Interviewer: The site on this WXG100 family type VII secretion target is a long helical surface, rich in leucine and phenylalanine and edged with polar residues. How does a binder cover so much greasy surface without crowding it or burying a charge?

Designer: The starting minibinder, 63 residues long, lays two helices along it. Every structure and every effect on binding here is computed rather than measured.

Interviewer: The target sequence is: MPQAIGDPDELERFAQSLRHFIDTLNESVNGLNHSFAALGDTWQDAKRARFEEEYAALLQQLRMFESSASDQIPYLLTLAARLRDYLQS

The starting binder is: NKSIVVRELISILRLTKNFEKEFIKFREEAEEEEEEEEEEEEAEEEAEEVYRILERLIFILLS

Computed backbone of the complex, before any changes:
């Protein structure tokens, strides 16, 4: 694959791929939250309590993972803009 | 229904694995710097924690 760092269009493409991942992850988590809420009507034992603890940990870790990916987007877009500006000078 | 939740957990697991592969591949194709290596190692550790939690959740539902 070609190097993306020297190509403003490739930097923007990767930033858009990161955005798509974040959006897809959020949609999947929303679906999971809905399905888990429905499960609560039919599942109320000690295993449910343990599941809830791990579920909260999952959501926290996914928020951190999303934040890490999201932080790269403005950096990539700024780099693409600077490189594009340099190439036009 | 537990089976729906299991399928959704597996879907999230696959999504995060695919993203990790793409992120690492992108960083490896860039010029290597010490800061980039540290960011890759930290991202791998974050993804690994997500994988462990997802696997525990699936185990609880299937047991």
């Amino acid at each position: 694959m070609p190097q993306a760092i020297g190509d403003p269009d490739e930097l923007e493409r990767f930033a858009q791929s990161l955005r798509h991942f974040i959006d897809t992850l959020n949609e999947s988590v929303n679906g999971l939250n809905h399905s888990f809420a429905a499960l609560g009507d039919t599942w109320q034992d000690a295993k449910r309590a343990r599941f809830e603890e791990e579920y909260a940990a999952l959501l926290q870790q996914l928020r951190m993972f999303e934040s890490s990916a999201s932080d790269q987007i403005p950096y990539l877009l700024t780099l693409a803009a600077r490189l594009r500006d340099y190439l036009q000078s | 229904n537990k089976s729906i939740v299991v399928r959704e957990l597996i879907s999230i697991l696959r999504l995060t694995k695919n993203f990790e592969k793409e992120f690492i591949k992108f960083r490896e194709e860039a010029e290597e710097e010490e800061e980039e290596e540290e960011e890759e190692e930290e991202a791998e550790e974050e993804a690994e924690e997500v994988y462990r939690i997802l696997e525990r959740l699936i185990f609880i539902l299937l047991s």

Mutations are always in the binder, and each design is compared with its parent, the best so far. How does the design with K2Y, A47L, E49L and L57R bind?

Designer: Far more weakly, the prediction says, and with no reliable placement on the target. In the parent, binder L57 sits among target F51, E54, Y55 and L58, so arginine may put a charge into a largely oily patch. A47L also adds bulk beside target F65, and no single mutation can be blamed.

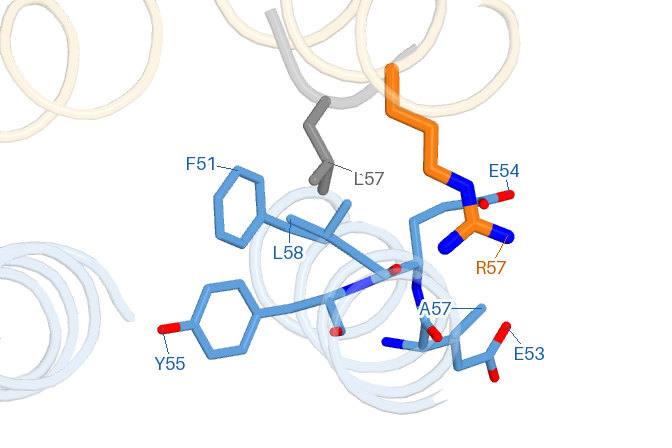
L57R laid onto the parent's pose near target F51, E54, Y55 and L58, with the old side chain gray, the new one orange and target residues blue. The close-ups each come from a single predicted structure, whose polar contacts are dashed; some don't hold up in repeat predictions, and the text doesn't count them.

Interviewer: Would N1Y, F19M and L57W tighten or loosen the grip?

Designer: Loosen it greatly, as modelled, leaving the pose uncertain. Binder F19 gives up the ring that rests on target L18, F21 and F65, while tryptophan may be too large for position 57. Either could matter.

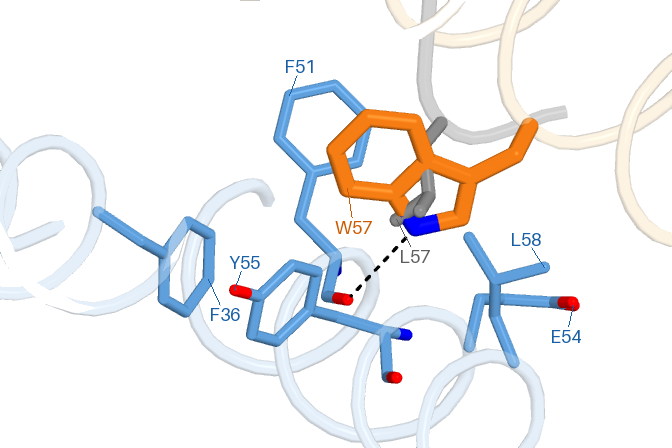
L57W beside target F36, F51, E54, Y55 and L58.

Interviewer: True or false: the design with E8R, L15H, E22F and L57F binds less tightly than the parent.

Designer: True, far less tightly in the prediction, and its contacts can't be trusted. The parent's E8 hydrogen-bonds to target S35, and its L15 covers target F21, T24 and L25. Both may suffer, and a rigid ring at binder position 57 may fit poorly despite being hydrophobic.

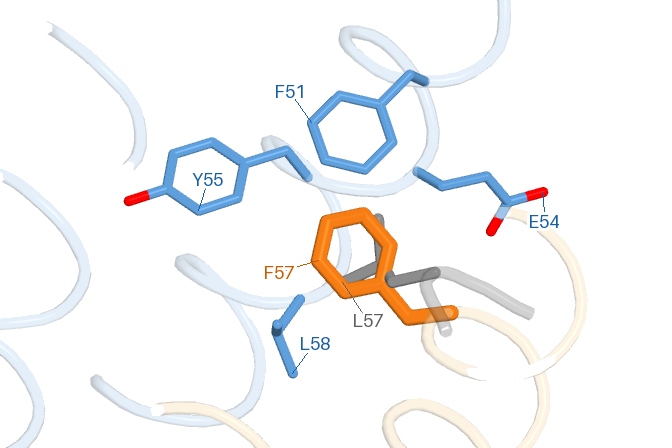
L57F among target F51, E54, Y55 and L58.

Interviewer: Would K17R, K21R and L57Q make the binder better?

Designer: Probably not; it looks far worse, again without a dependable pose. Neither binder lysine has a lasting contact with the target, and arginine preserves their charge. That points suspicion at L57Q, which offers a polar amide to a mostly hydrophobic patch.

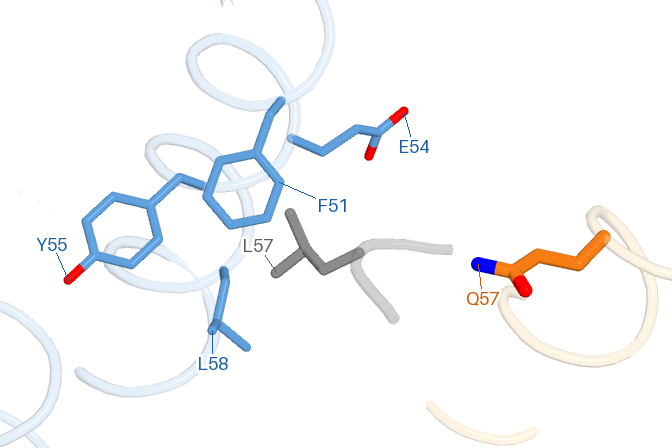
L57Q laid onto the parent's pose beside target F51, E54, Y55 and L58.

Interviewer: How does A43V compare with the parent?

Designer: It is predicted to bind far more tightly. Alanine here, on the binder's second helix, makes no consistent contact, whereas valine reaches target F65, S68 and A69. Its extra methyl groups plausibly fill a gap. Elsewhere, binder V5 gains target L39 and binder E36 gains target Y75, though binder T16 leaves target F65. This becomes the parent.

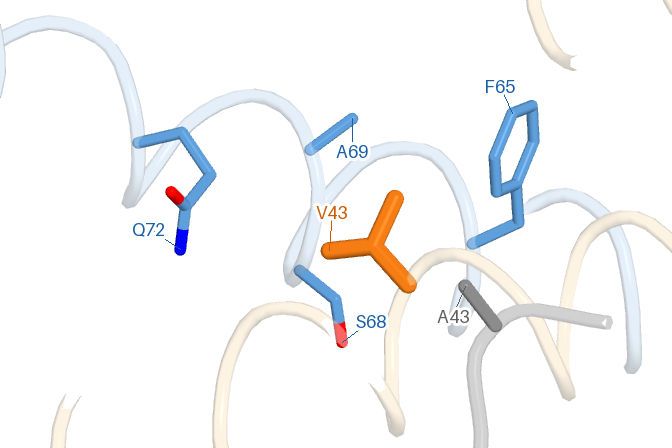
A43V beside target F65, S68, A69 and Q72.

Interviewer: Would L15N, F19E and E31D tighten or loosen its hold?

Designer: Loosen it sharply, by prediction. Binder N15 keeps target F21 and T24 but loses L25. Binder E19 hydrogen-bonds to target S17 but loses F65. The new bond seems poor compensation for stripping hydrophobic cover from the first helix.

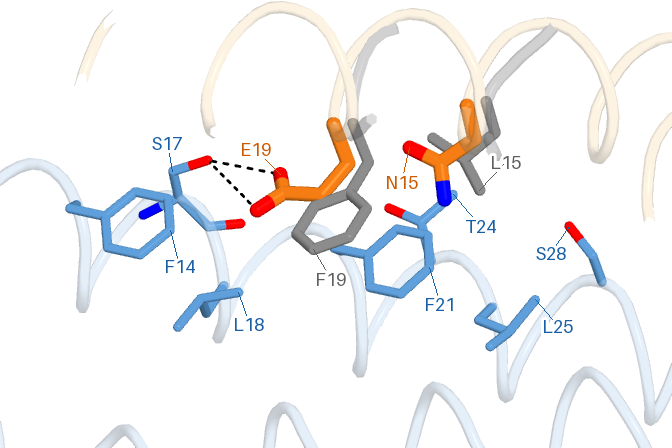
F19E and L15N near target S17, L18, F21, T24 and L25.

Interviewer: True or false: T16I weakens binding.

Designer: True, the computed binding is weaker. Threonine only grazes target F21, while isoleucine lies against F21, L25 and F65. However, binder L9 loses target F51 and binder V43 loses target A69. A bulkier side chain that still branches near the backbone may shift the fit elsewhere.

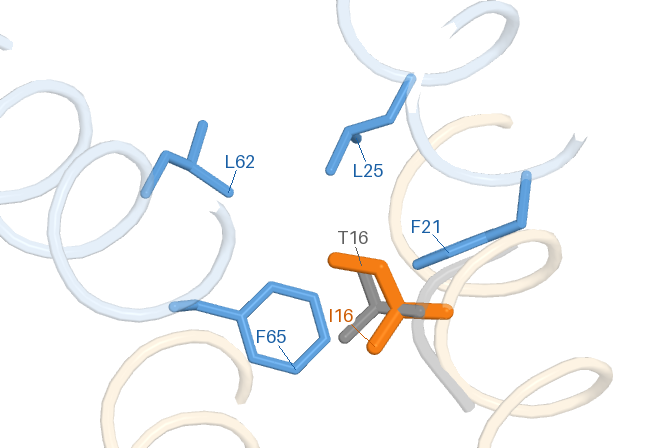
T16I beside target F21, L25, L62 and F65.

Interviewer: Would L9M, L15V, E36I and I53Y improve the binder?

Designer: Probably not; the prediction is much worse. Binder M9 adds target Y55, binder I36 adds target L79, and binder Y53 keeps the same partners. Against that, the shorter binder V15 loses target L25, and binder V43 and R56 lose packing with target A69 and E54, respectively. The contacts don't single out a cause.

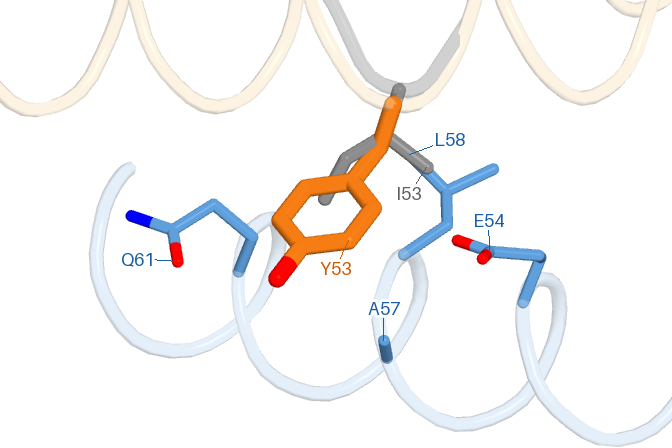
I53Y beside target E54, A57, L58 and Q61.

Interviewer: Describe binding with L9Q, F19L, E42D and V43A.

Designer: It is expected to be far weaker, and no convincing pose emerges. V43A undoes the earlier gain. L9Q also makes a position facing target L32 and F51 polar, and F19L removes an aromatic ring, so several losses may add up.

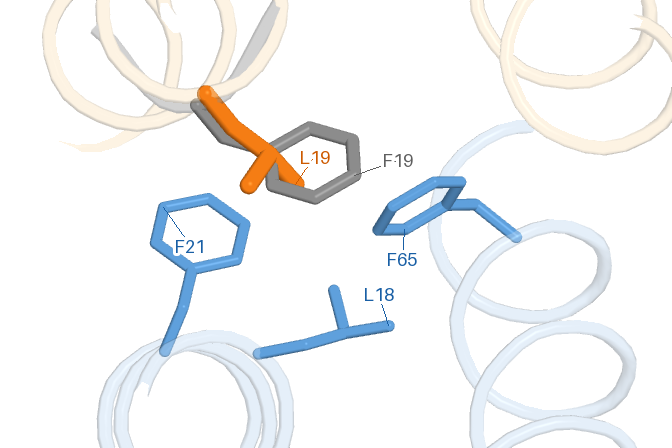
F19L near target L18, F21 and F65.

Interviewer: Do T16M, E22N, V50I and L57Q tighten or loosen the grip?

Designer: They loosen the predicted grip severely, and the placement is too uncertain to read contacts from. L57Q has now appeared in two very poor designs with different companions, which strengthens the suspicion that target F51, Y55 and L58 need a nonpolar partner.

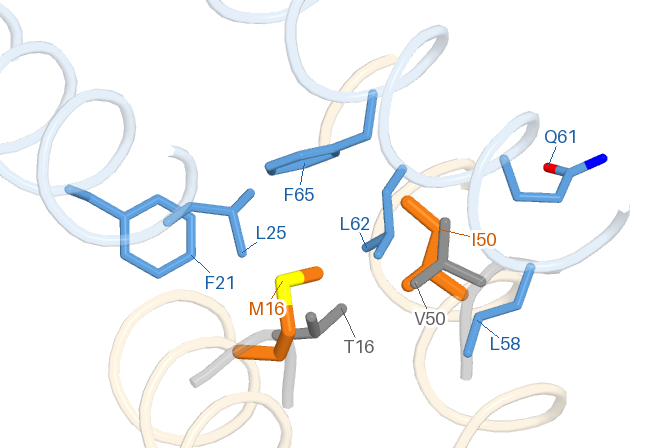
V50I and T16M near target F21, L25, L58, Q61, L62 and F65.

Interviewer: True or false: E42D alone binds less tightly than the parent.

Designer: False; modelled binding is roughly equal. Binder E42 only brushes target S68, and the shorter aspartate keeps the charge without any stable contact. There seems little to lose here, and the parent stays.

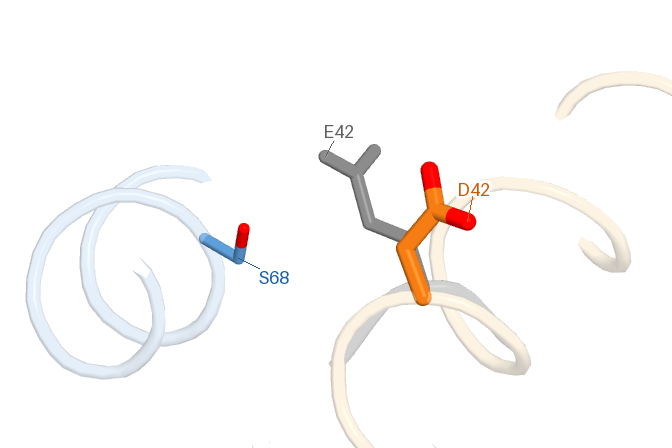
E42D near target S68.

Interviewer: Would E8Q make the binder better?

Designer: Probably not; it looks worse. Glutamine keeps the contact with target L32 and the hydrogen bond to S35, and adds one to the backbone of target G31. Those local contacts don't explain the decline. It may reflect distant changes, since binder V43 loses target S68 and A69, and binder E36 loses target Y75.

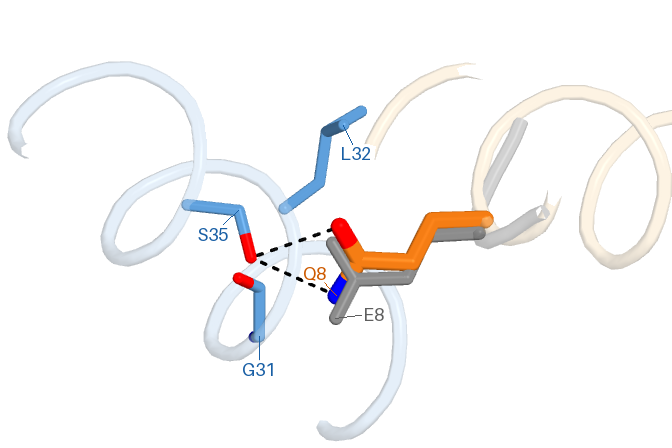
E8Q beside target G31, L32 and S35.

Interviewer: How does the design with V5P, E49D and I60K bind?

Designer: Much more weakly than the parent, by prediction, with no trustworthy pose. Binder V5 rests on target S35 and L39, and proline, lacking a backbone amide hydrogen, may distort the first helix there. I60K brings a positive charge to a position facing target K47, R50 and F51, where repulsion is plausible. E49D shortens a side chain that touches target Q61. Any of these could contribute.

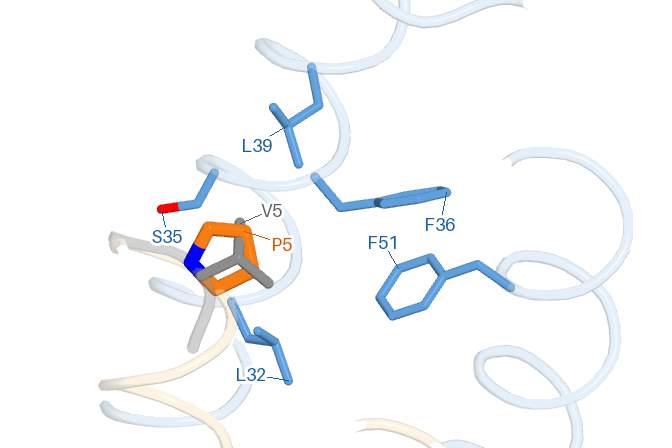
V5P near target L32, S35, F36, L39 and F51.

Interviewer: Would K2R, T16M and L57M tighten or loosen the grip?

Designer: Tighten it, as computed. Binder R2 still lies against target L39 and W43, and binder M57 retains all of leucine's partners. Binder M16 now reaches target F21, L25 and F65, as isoleucine did, but being unbranched and flexible it may settle in with less strain. Its earlier appearance in a poor design came alongside L57Q, which could have masked any benefit. The credit can't be divided, and all three join A43V in the new parent.

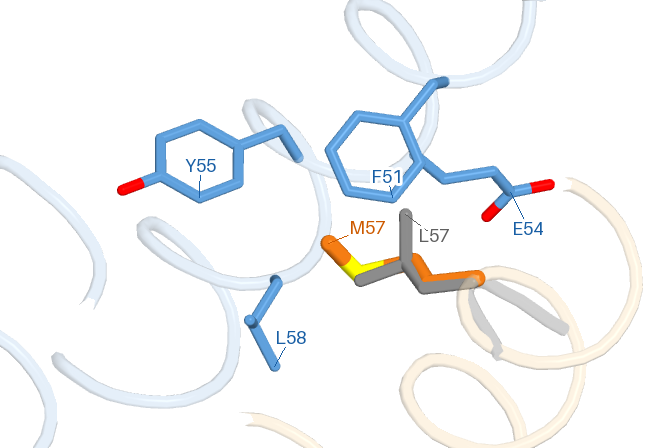
L57M among target F51, E54, Y55 and L58.

Interviewer: True or false: V50I binds less tightly than this parent.

Designer: False; predicted binding is about equal. Valine, on the binder's second helix, already touches target Q61 and L62, and isoleucine extends to F65. Binder M16, F19 and V43 already cover that ring, so another contact may add little. Valine stays.

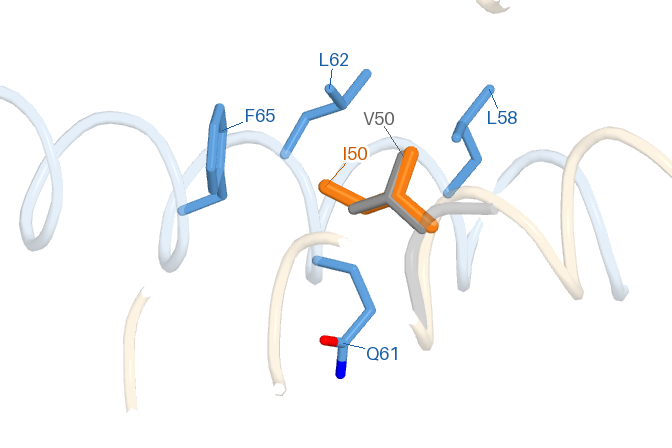
V50I beside target L58, Q61, L62 and F65.

Interviewer: Would L15A, F19Q, E33D and L61P make the binder better?

Designer: Probably not; it looks far worse. Binder A15 loses target T24 and only skims F21, while binder Q19 keeps target L18 and F21 but loses F65. Binder P61 still meets target W43 and F51, though it may fray the end of the second helix, and E33D changes a loop position with hardly any contact. Thinning the hydrophobic cover at binder positions 15 and 19 is again a likely cost, but it isn't isolated.

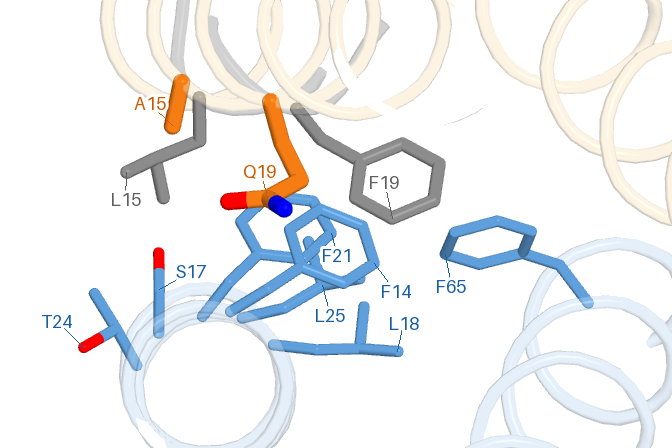
F19Q and L15A near target L18, F21, T24, L25 and F65.

Interviewer: Describe binding with E8Q, F26L, A30L and E44V.

Designer: It is predicted to be tighter than the parent's. In the binder's loop, A30 scarcely reaches target Q3, whereas leucine lies against target L11 and L79. Nearby, binder L26 keeps target L11, F14 and L76 and trades A4 for E10. Binder Q8 again bonds to the backbone of target G31, and binder V44 has no lasting contact. Since E8Q alone hurt an earlier parent, the two leucines are the likelier source of the gain, though that is an inference. All four mutations carry forward.

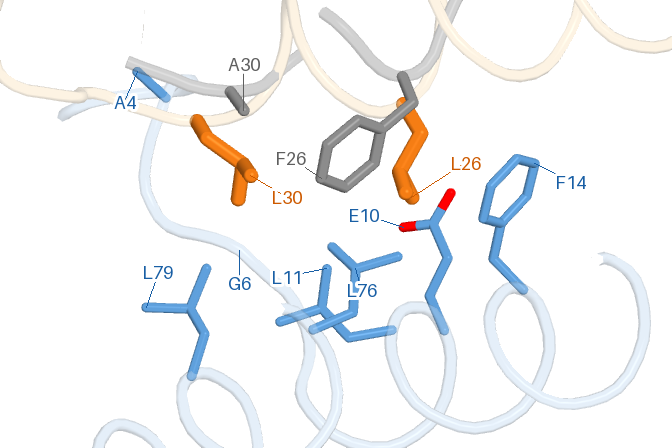
F26L and A30L near target E10, L11, F14, L76 and L79.

Interviewer: Would E36Q tighten or loosen the hold?

Designer: Neither, likely; the modelled binding is about the same. Glutamine stays against target Y75 and adds a hydrogen bond to target Q72, but binder R27 loses its own bond to that residue. It looks like one partner replacing another, and the parent keeps its glutamate.

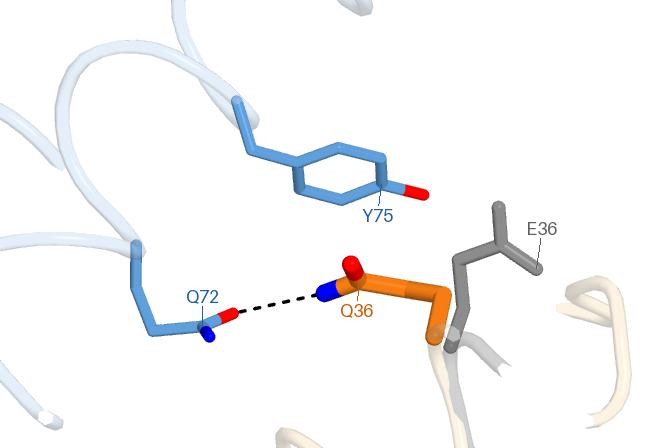
E36Q beside target Q72 and Y75.

Interviewer: True or false: on the current parent, V50I weakens binding.

Designer: False; the computed binding is again roughly unchanged. Isoleucine adds target F65 to Q61 and L62 as before, while binder M16 loses target L62. The extra carbon seems to be tolerated without being useful, so it isn't kept.

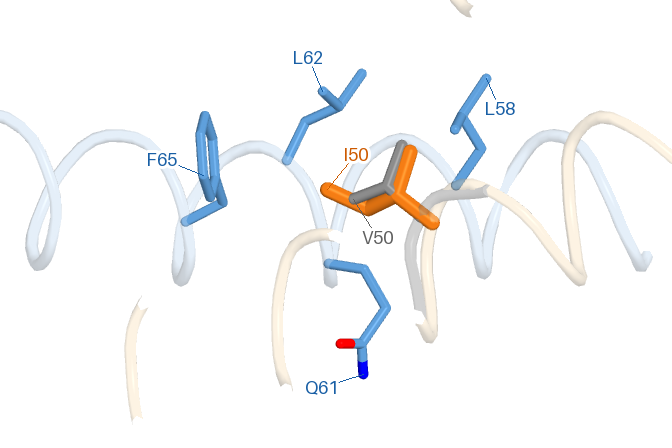
V50I near target L58, Q61, L62 and F65.

Interviewer: Which design comes out best overall?

Designer: The one carrying K2R, E8Q, T16M, F26L, A30L, A43V, E44V and L57M. It is predicted to bind far better than the starting design, and its interface is modelled with confidence.

Its sequence is: NRSIVVRQLISILRLMKNFEKEFIKLREELEEEEEEEEEEEEVVEEAEEVYRILERMIFILLS

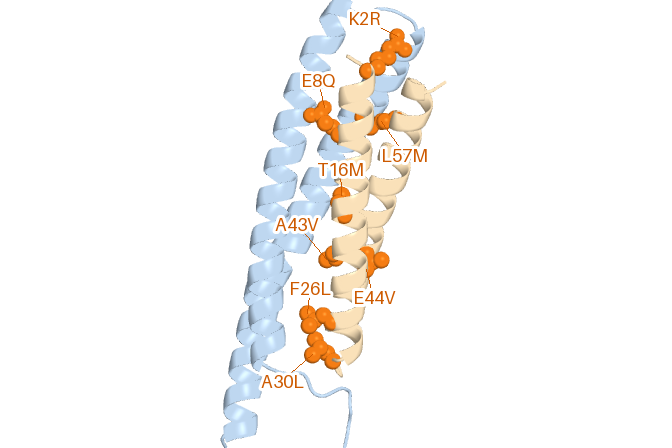
The whole final complex, with the target pale blue, the binder pale orange and the side chains that differ from the start as orange spheres.

Interviewer: So what does this target want from a binder?

Designer: The predictions favor a continuous hydrophobic face with side chains sized to fit. In the middle, binder L15, M16, F19 and V43 cover the region around target F21 and F65. Valine rather than alanine at binder position 43 is the clearest gain, because it appears as a single mutation. Every design that replaces binder L15 or F19 fares far worse, although other mutations always come along.

At one end, the patch of target F51, Y55 and L58 favors leucine or methionine at binder position 57, with binder L9, I60 and L61 nearby. At the other, leucines at binder positions 26 and 30 appear to suit target L11, F14, L76 and L79. Polar contacts line the edges, including binder Q8 with target S35 and the salt bridge from binder R56 to target E54.

The predictions argue against charged, polar or aromatic side chains at binder position 57, against isoleucine at 16 and, less certainly, against prolines in the helices. They also give no automatic reward for an extra contact or hydrogen bond, so each mutation is best judged by how the whole interface fits afterward.